# A nanobody against an HxlR-type helix-turn-helix protein

The starting design is a nanobody that lays all three CDR loops against an HTH hxlR-type domain-containing protein from Actinomycetota.

Target: MPPGTLAQRLVELERRYAVSILYASYEGCTRFNEFQQALGEIPPGTLVQRLVELERAGVLRREVRDARPPLVEYVLTGDGLRLRSVVDALAVWARA

Starting nanobody: QVQLQESGGGLVQAGGSLRLSCAASGNTSGIFRMGWYRQAPGKEREFVASIIRAGFTDYADSVKGRFTISRDNAKNTVYLQMNSLKPEDTAVYYCAVEAYSLDSPPILTEYWGQGTQVTVSS

Co-folded model of the target and the binder:
Amino acid sequence: MPPGTLAQRLVELERRYAVSILYASYEGCTRFNEFQQALGEIPPGTLVQRLVELERAGVLRREVRDARPPLVEYVLTGDGLRLRSVVDALAVWARA
Amino acid sequence: QVQLQESGGGLVQAGGSLRLSCAASGNTSGIFRMGWYRQAPGKEREFVASIIRAGFTDYADSVKGRFTISRDNAKNTVYLQMNSLKPEDTAVYYCAVEAYSLDSPPILTEYWGQGTQVTVSS
């Protein structure tokens, strides 16, 4: 299965917490502790795995900021930003 | 595309307080994080505090309990209230924001202020 294909992206979005992580990304979360705070009860190892999976799907990109201490961020790619309308629609539906 | 203007730095005695401000102007709709970094002479620039659109804050351990970050969304302004200042807080303080740019494709872009000097005398 080619990396970044539709099938790969759909599988990664179907994992537990994947859409919630994206929603948190659109709310400004980029650092691990921010995702953990936003999602609450997600196990840390699961959060790590989901972030890696979303990066492999081409919706997030891991960046290391040159700061003291070094900061690791997971930021939306152009493809990840294009998913915002889908996640927003799910959020509107969920609030109704 | 985003311009940052810091203010509020100066000279203060140890134990004193200062309030830094940073106003963002230009295309501010893509900003999702605003924060402060500092750099003392001969040292690397270090993180101080940040606040994201969702309202979550983060602080360096060295300033927890003494500094408070906040934002005024209507003014696109971030504040750093610095209490119980120590000589080791002496540094140039830089405002920084992170935004997804309007370029196609959109990309993460950092914008930095010019810096404001904070000097804490003993």
């Amino acid at each position: 299965m080619p990396p970044g294909t539709l099938a790969q992206r759909l599988v990664e979005l179907e994992r537990r917490y994947a859409v919630s992580i994206l929603y948190a990304s659109y709310e400004g979360c980029t650092r691990f502790n921010e995702f953990q705070q936003a999602l609450g009860e997600i196990p840390p190892g699961t959060l790590v795995q989901r972030l890696v999976e979303l990066e492999r799907a081409g919706v997030l990109r891991r960046e290391v900021r040159d700061a003291r201490p070094p900061l690791v961020e997971y930021v939306l790619t152009g493809d990840g930003l294009r998913l915002r309308s889908v996640v927003d629609a799910l959020a509107v539906w969920a609030r109704a | 595309q985003v311009q940052l203007q810091e203010s509020g730095g100066g000279l203060v005695q140890a134990g004193g307080s200062l309030r830094l401000s940073c106003a963002a102007s230009g295309n501010t709709s893509g900003i999702f994080r605003m924060g402060w970094y500092r750099q003392a002479p001969g040292k690397e620039r270090e993180f101080v505090a940040s606040i994201i659109r969702a309202g979550f804050t983060d602080y360096a351990d060295s300033v927890k309990g003494r500094f408070t970050i906040s934002r005024d969304n209507a003014k696109n302004t971030v504040y750093l209230q610095m209490n119980s200042l120590k000589p080791e807080d002496t540094a140039v303080y830089y405002c920084a924001v992170e935004a997804y740019s309007l370029d196609s494709p959109p990309i993460l872009t950092e914008y930095w202020g010019q810096g404001t000097q904070v000097t804490v005398s003993s």

Residues are numbered sequentially along each chain, not by an antibody scheme. CDR1 and CDR2 cover the target loop from Gly28 to Arg31 and its flanking helices. CDR3 lies across the target strands bearing Arg65, Glu73 and Val75, reaching the helix at Leu81. All structures and effects described here come from computational prediction rather than measurement. Each step edits the parent sequence, the best design so far.

## 1. Positions 32, 33 and 56

The edits are phenylalanine 32 to tyrosine, arginine 33 to tyrosine and phenylalanine 56 to valine. Phe32 rests on target Gly28 and Thr30, Arg33 pairs with target Glu34 and Glu73, and Phe56 covers target Cys29, Gln37 and Ala38.

With these edits, the predicted association seems to deteriorate. The variant has no reliable placement, so the cause is unresolved, and the parent stays.

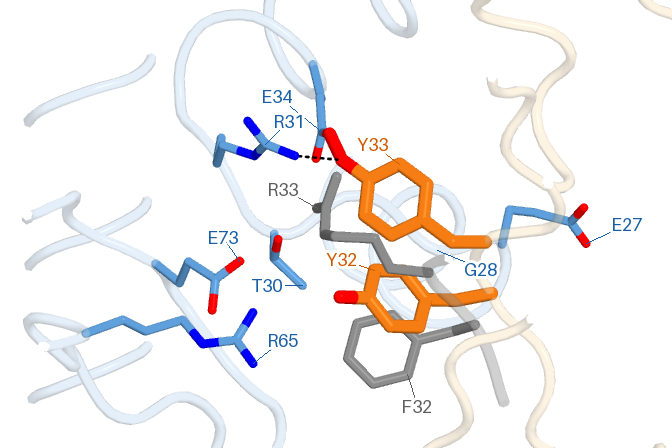
Binder edits Arg33 to Tyr and Phe32 to Tyr near target Thr30, Glu34 and Glu73, with old side chains gray, new ones orange and target residues blue. Only one of the repeated predictions is pictured each time, with dashes for its possible hydrogen bonds; the description keeps to bonds found in a majority of the models.

## 2. Position 100

The edit is tyrosine 100 to aspartate. This CDR3 tyrosine lies against target Val75, Leu76 and Leu81 and hydrogen-bonds to the Leu76 backbone.

Of the two, the better predicted binder is the parent, which is kept. The variant's position is uncertain, but a short, charged side chain probably suits this hydrophobic patch poorly.

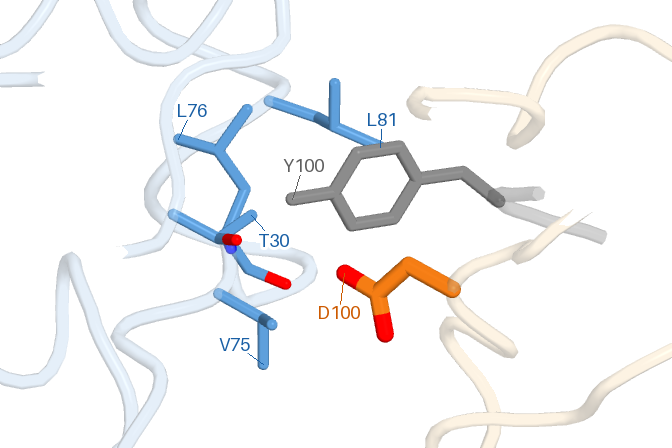
Binder Tyr100 to Asp, with target Val75, Leu76 and Leu81.

## 3. Position 108

The edit is leucine 108 to threonine. The leucine, in CDR3, only grazes target Glu63 and Val75.

Predicted binding is greatly improved, and the variant becomes the parent. Thr108 packs against target Val75 and hydrogen-bonds to target Arg65, although binder Phe32 leaves target Gly28. Threonine's methyl and hydroxyl groups plausibly suit a spot where nonpolar and charged surfaces meet.

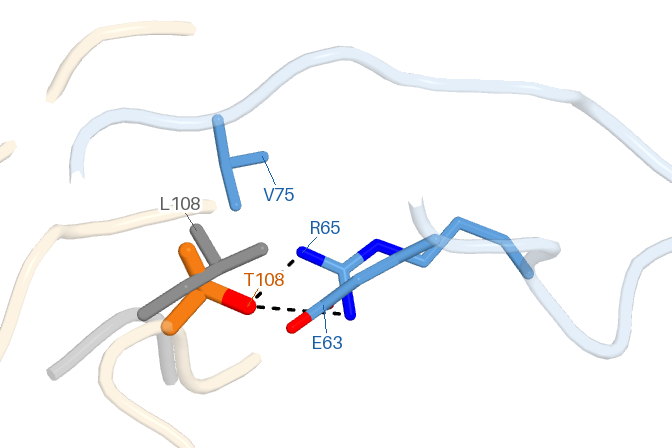
Binder Leu108 to Thr, with target Glu63, Arg65 and Val75.

## 4. Position 106

The edit is proline 106 to arginine. In the current parent, this CDR3 proline makes no consistent contact.

Computed binding is essentially unaltered, and the edit is not kept. The arginine merely brushes target Glu63, forming no salt bridge.

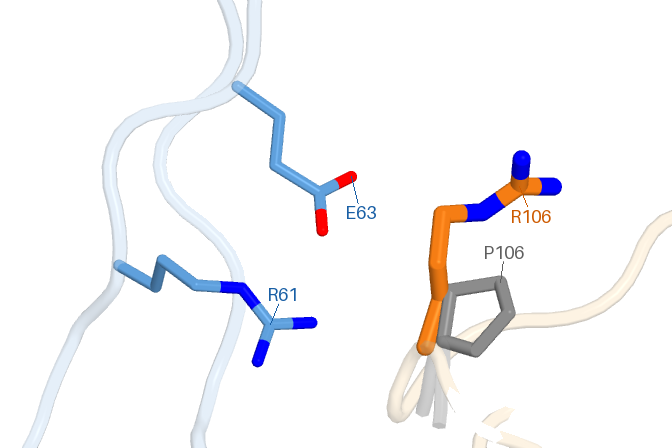
Binder Pro106 to Arg, with target Arg61 and Glu63.

## 5. Positions 32, 33 and 100

The edits are phenylalanine 32 to serine, arginine 33 to glutamate and tyrosine 100 to serine. The rings cover target Thr30 and the Val75 patch respectively, while Arg33 holds two target glutamates.

Predicted affinity goes down sharply, and the parent stands. No dependable pose emerges. Charge repulsion and lost aromatic packing could both contribute.

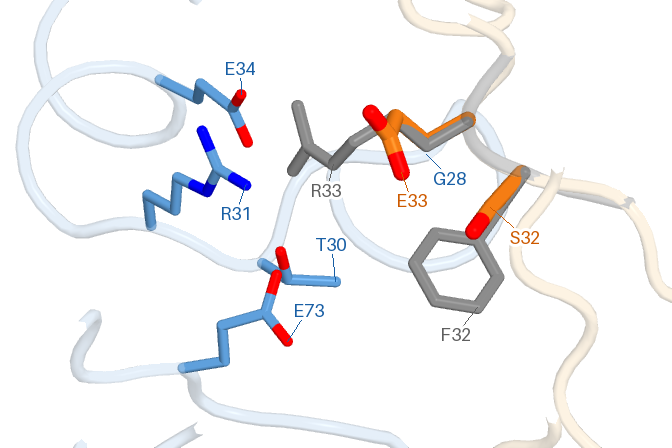
Binder Arg33 to Glu and Phe32 to Ser, overlaid on the earlier pose beside target Thr30, Glu34 and Glu73.

## 6. Positions 32, 52 and 108

The edits are phenylalanine 32 to leucine, isoleucine 52 to valine and threonine 108 to serine. The old residues contact, respectively, target Thr30; target Gly28, Cys29 and Glu34; and target Arg65 and Val75.

Assuming the binder acquires all three, the complex is expected to be far less stable, so they are dropped. Its geometry is uncertain. Each edit is conservative, but together they may trim away too much packing surface.

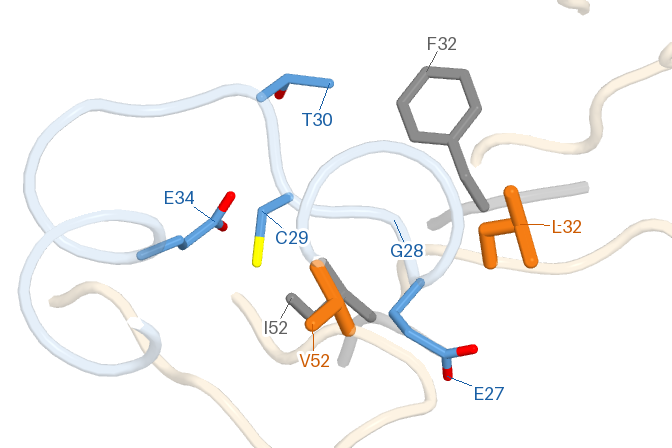
Binder Ile52 to Val and Phe32 to Leu, with target Gly28, Cys29, Thr30 and Glu34.

## 7. Position 33

The edit is arginine 33 to leucine. Besides its salt bridges to target Glu34 and Glu73, this CDR1 arginine hydrogen-bonds to target Thr30 and lies against target Arg31 despite their like charges.

The modelled association seems to deteriorate severely, leaving the parent in place. The variant cannot be positioned with confidence. Leucine offers neither charge nor hydrogen-bond donors, which suggests that the arginine's polar network anchors the interface.

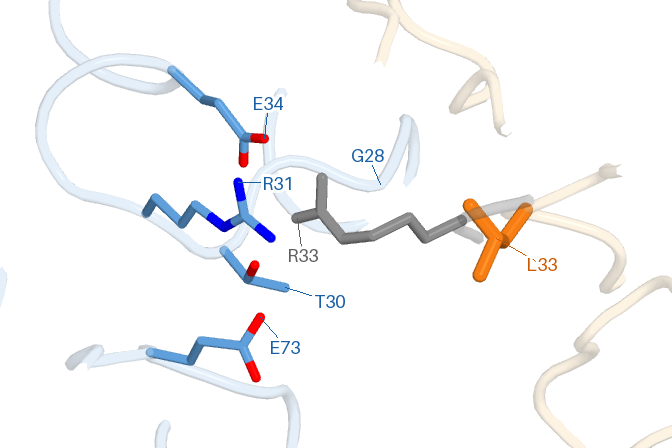
Binder Arg33 to Leu, with target Thr30, Arg31, Glu34 and Glu73.

## 8. Position 98

The edit is glutamate 98 to arginine. In the parent, this CDR3 glutamate sits near the like charge of target Glu73.

Of the two, the better predicted binder is the variant, which becomes the parent. Arg98 forms a salt bridge with target Glu73 and packs along target Arg65. Turning repulsion into attraction apparently outweighs the cost of bringing two arginines together.

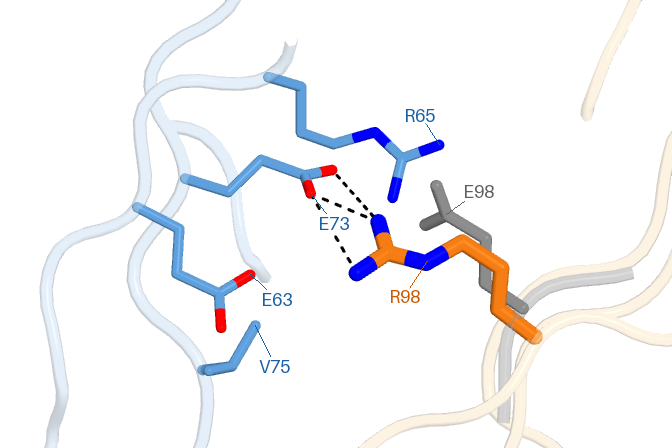
Binder Glu98 to Arg, with target Glu63, Arg65 and Glu73.

## 9. Positions 31, 99 and 109

The edits are isoleucine 31 to phenylalanine in CDR1, and alanine 99 to phenylalanine and threonine 109 to valine in CDR3. None of the old residues contacts the target consistently.

Predicted binding is preserved, and the parent is retained. The new side chains make no lasting contact either. Binder Pro106 settles on target Gly78 and Leu81 as binder Leu102 leaves Leu81, perhaps an even trade.

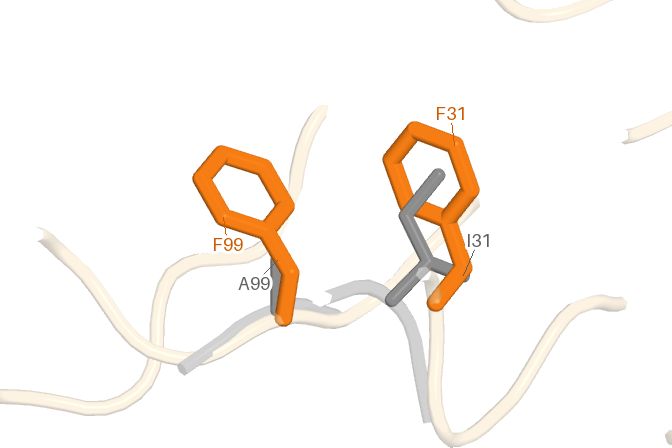
Binder Ile31 to Phe and Ala99 to Phe, with no target residue near enough to draw.

## 10. Positions 52, 54 and 107

The edits are isoleucine 52 to proline, alanine 54 to lysine and isoleucine 107 to serine. Ile52 rests on the target loop, Ala54 shares a backbone hydrogen bond with target Glu27, and Ile107 covers target Thr77 and Leu81.

Computed binding is much weaker, and the edits are discarded. Pro52 makes only glancing contact, Lys54 lacks the backbone bond, and binder Arg33 loses its bond to target Thr30. Ser107 hydrogen-bonds to target Arg61 and the Leu76 backbone but leaves Leu81. The new bonds apparently cannot offset the combined losses.

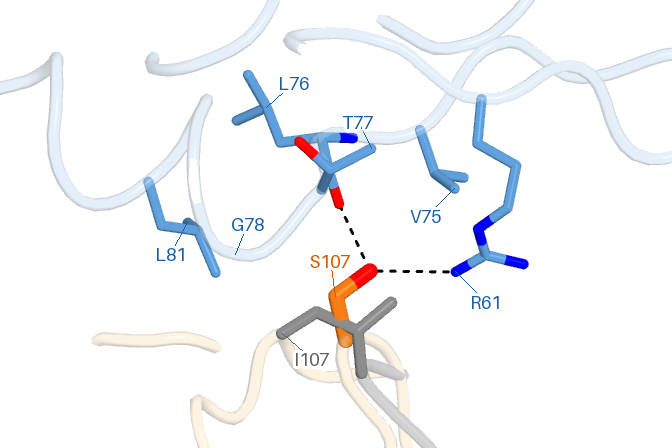
Binder Ile107 to Ser, with target Arg61, Leu76, Thr77 and Leu81.

## 11. Position 53

The edit is arginine 53 to asparagine. This CDR2 arginine hydrogen-bonds to the backbone of target Tyr26 and rests against target Glu27.

Predicted affinity holds steady, and the parent stays. Asn53 keeps the packing and bonds backbone to backbone with target Glu27, so a positive charge seems dispensable here.

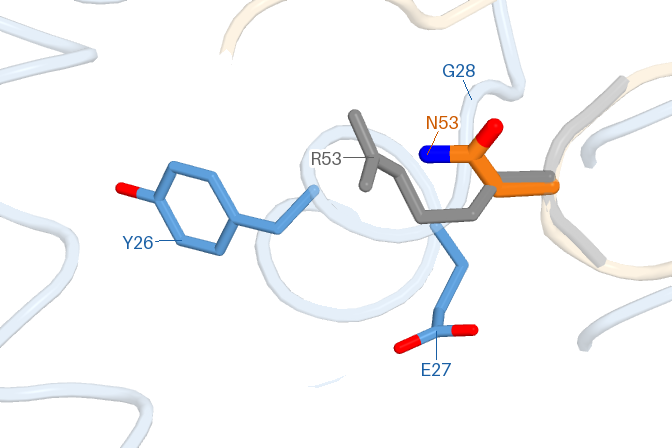
Binder Arg53 to Asn, with target Tyr26, Glu27 and Gly28.

## 12. Positions 50, 56 and 98

The edits are serine 50 to tryptophan, phenylalanine 56 to glutamine and arginine 98 to histidine. Ser50 skims target Arg31, Phe56 spans target Cys29, Glu34, Gln37 and Ala38, and Arg98 pairs with target Glu73.

With all three, the complex is expected to be much less stable, and none is kept. Trp50 still only skims target Arg31. Gln56 bonds to the target Glu34 backbone but leaves Cys29 and Ala38. His98 loses the salt bridge, and binder Asp58 loses its own with target Arg31. These losses probably add up.

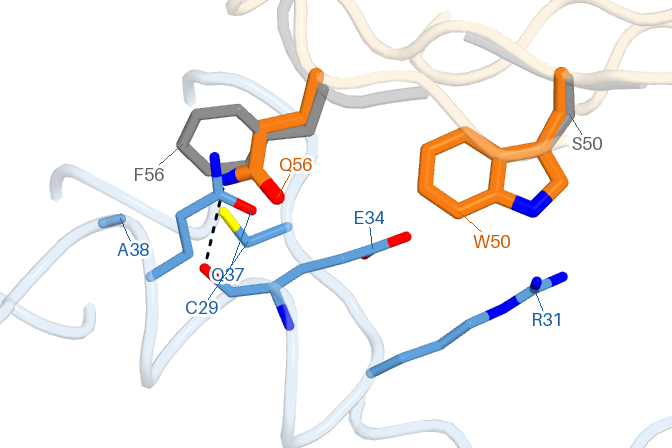
Binder Phe56 to Gln and Ser50 to Trp, with target Cys29, Arg31, Glu34, Gln37 and Ala38.

## 13. Positions 32, 52 and 56

The edits are phenylalanine 32 to glutamine, isoleucine 52 to leucine and phenylalanine 56 to threonine. All three old residues pack around the target loop from Gly28 to Thr30.

The predicted association seems to deteriorate greatly, so the parent continues. No trustworthy pose is found, possibly because so much of the nonpolar surface against this loop changes at once.

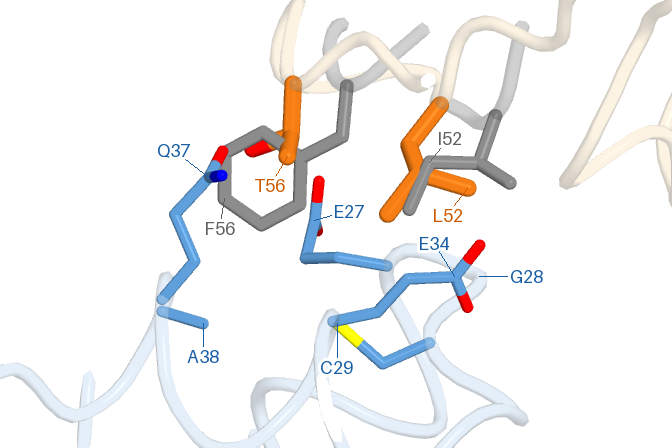
Binder Ile52 to Leu and Phe56 to Thr, with target Gly28, Cys29, Glu34 and Gln37.

## 14. Position 110

The edit is glutamate 110 to arginine. This CDR3 glutamate forms a salt bridge with target Arg65.

Of the two, neither is the better predicted binder, and the parent is kept. Arg110 puts like charge near target Arg65 at no evident cost, suggesting that the original pair contributes little.

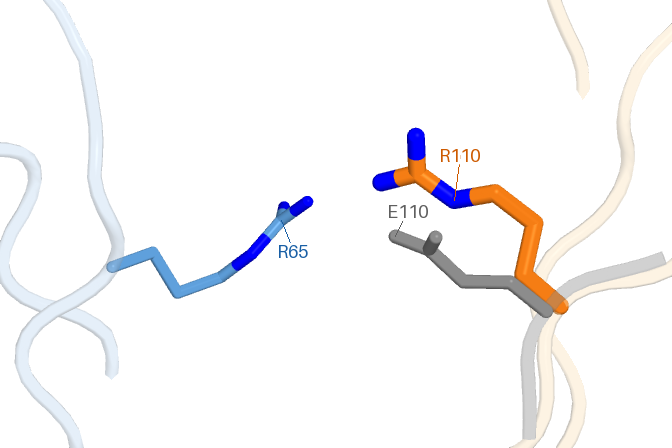
Binder Glu110 to Arg, with target Arg65.

## 15. Positions 32, 54 and 100

The edits are phenylalanine 32 to proline, alanine 54 to arginine and tyrosine 100 to valine. The old residues meet target Thr30, Glu27 and the Val75 patch, respectively.

Predicted binding is heavily impaired, and the edits are set aside. The binder shifts: Pro32 leaves target Thr30, and Val100 retains only target Leu81. Arg54 keeps its backbone bond and reaches target Ala38. Losing both rings is a plausible cause, though no edit is isolated.

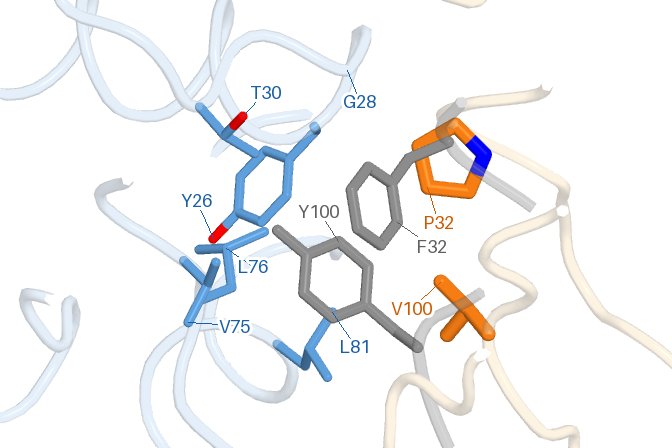
Binder Tyr100 to Val and Phe32 to Pro, with target Thr30, Val75, Leu76 and Leu81.

## 16. Position 52

The edit is isoleucine 52 to alanine. This CDR2 isoleucine nestles against target Gly28, Cys29 and Glu34.

Computed binding is weaker, and the parent remains. Alanine scarcely reaches target Gly28 and Glu34. Since valine, proline and leucine also appear in poorer variants, albeit with other edits, isoleucine's shape may matter as well as its size.

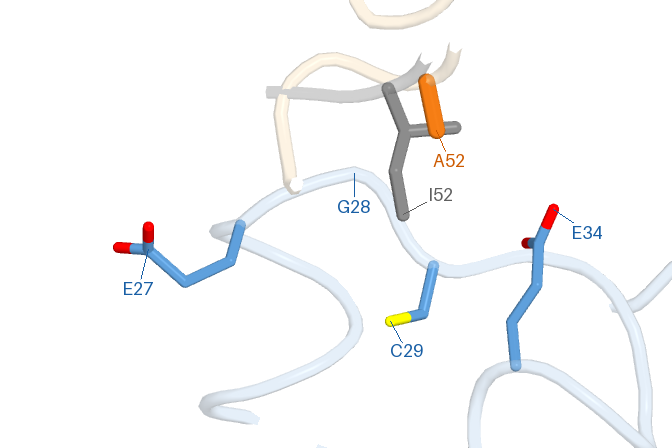
Binder Ile52 to Ala, with target Gly28, Cys29 and Glu34.

## 17. Positions 31, 106 and 109

The edits are isoleucine 31 to phenylalanine, proline 106 to arginine and threonine 109 to valine. None of the old residues holds a persistent contact.

Predicted affinity goes up, and all three edits are kept. The backbone of Arg106 hydrogen-bonds to target Arg61, while Phe31 and Val109 make no steady contact. Each edit appeared earlier in a neutral variant, so the gain may depend on their combination or context, and the contacts do not fully explain it.

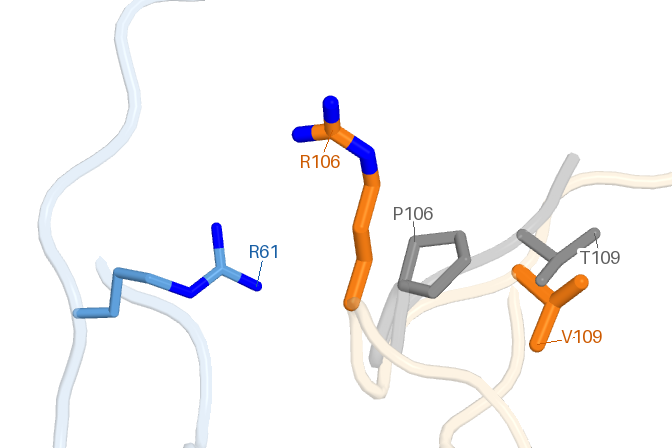
Binder Pro106 to Arg and Thr109 to Val, with target Arg61.

## What the target wants

The best design is this last variant, carrying Phe31, Arg98, Arg106, Thr108 and Val109. Its interface is confidently modelled, and its predicted binding is far better than the starting design's.

Final nanobody: QVQLQESGGGLVQAGGSLRLSCAASGNTSGFFRMGWYRQAPGKEREFVASIIRAGFTDYADSVKGRFTISRDNAKNTVYLQMNSLKPEDTAVYYCAVRAYSLDSPRITVEYWGQGTQVTVSS

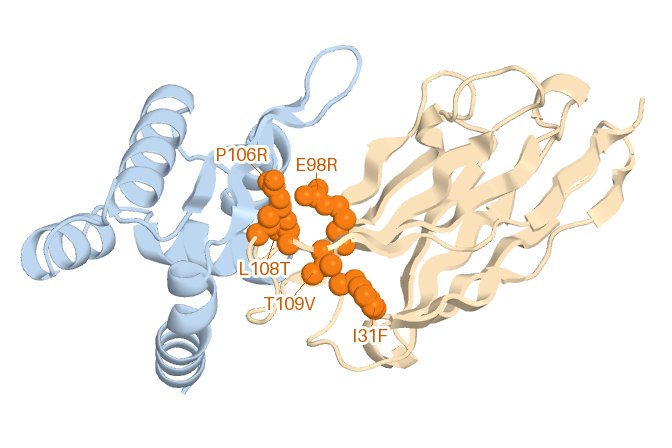
The final complex, with the target pale blue, the binder pale orange and side chains that differ from the start as orange spheres.

The predictions favor arginine at binder positions 33 and 98, facing target Glu34, Glu63 and Glu73. They favor isoleucine at 52 against the target loop, tyrosine at 100 on the hydrophobic patch, and threonine rather than leucine at 108 beside target Val75. Phenylalanines at 32 and 56 also look worth keeping, although they were changed only alongside other residues.

Binder positions 53 and 110 tolerate the replacements tried, and the edits at 31, 106 and 109 are supported only as a set. The predictions disfavor removing the positive charge at 33, placing an acid at 98 or 100, and shrinking the side chains that pack against the target loop.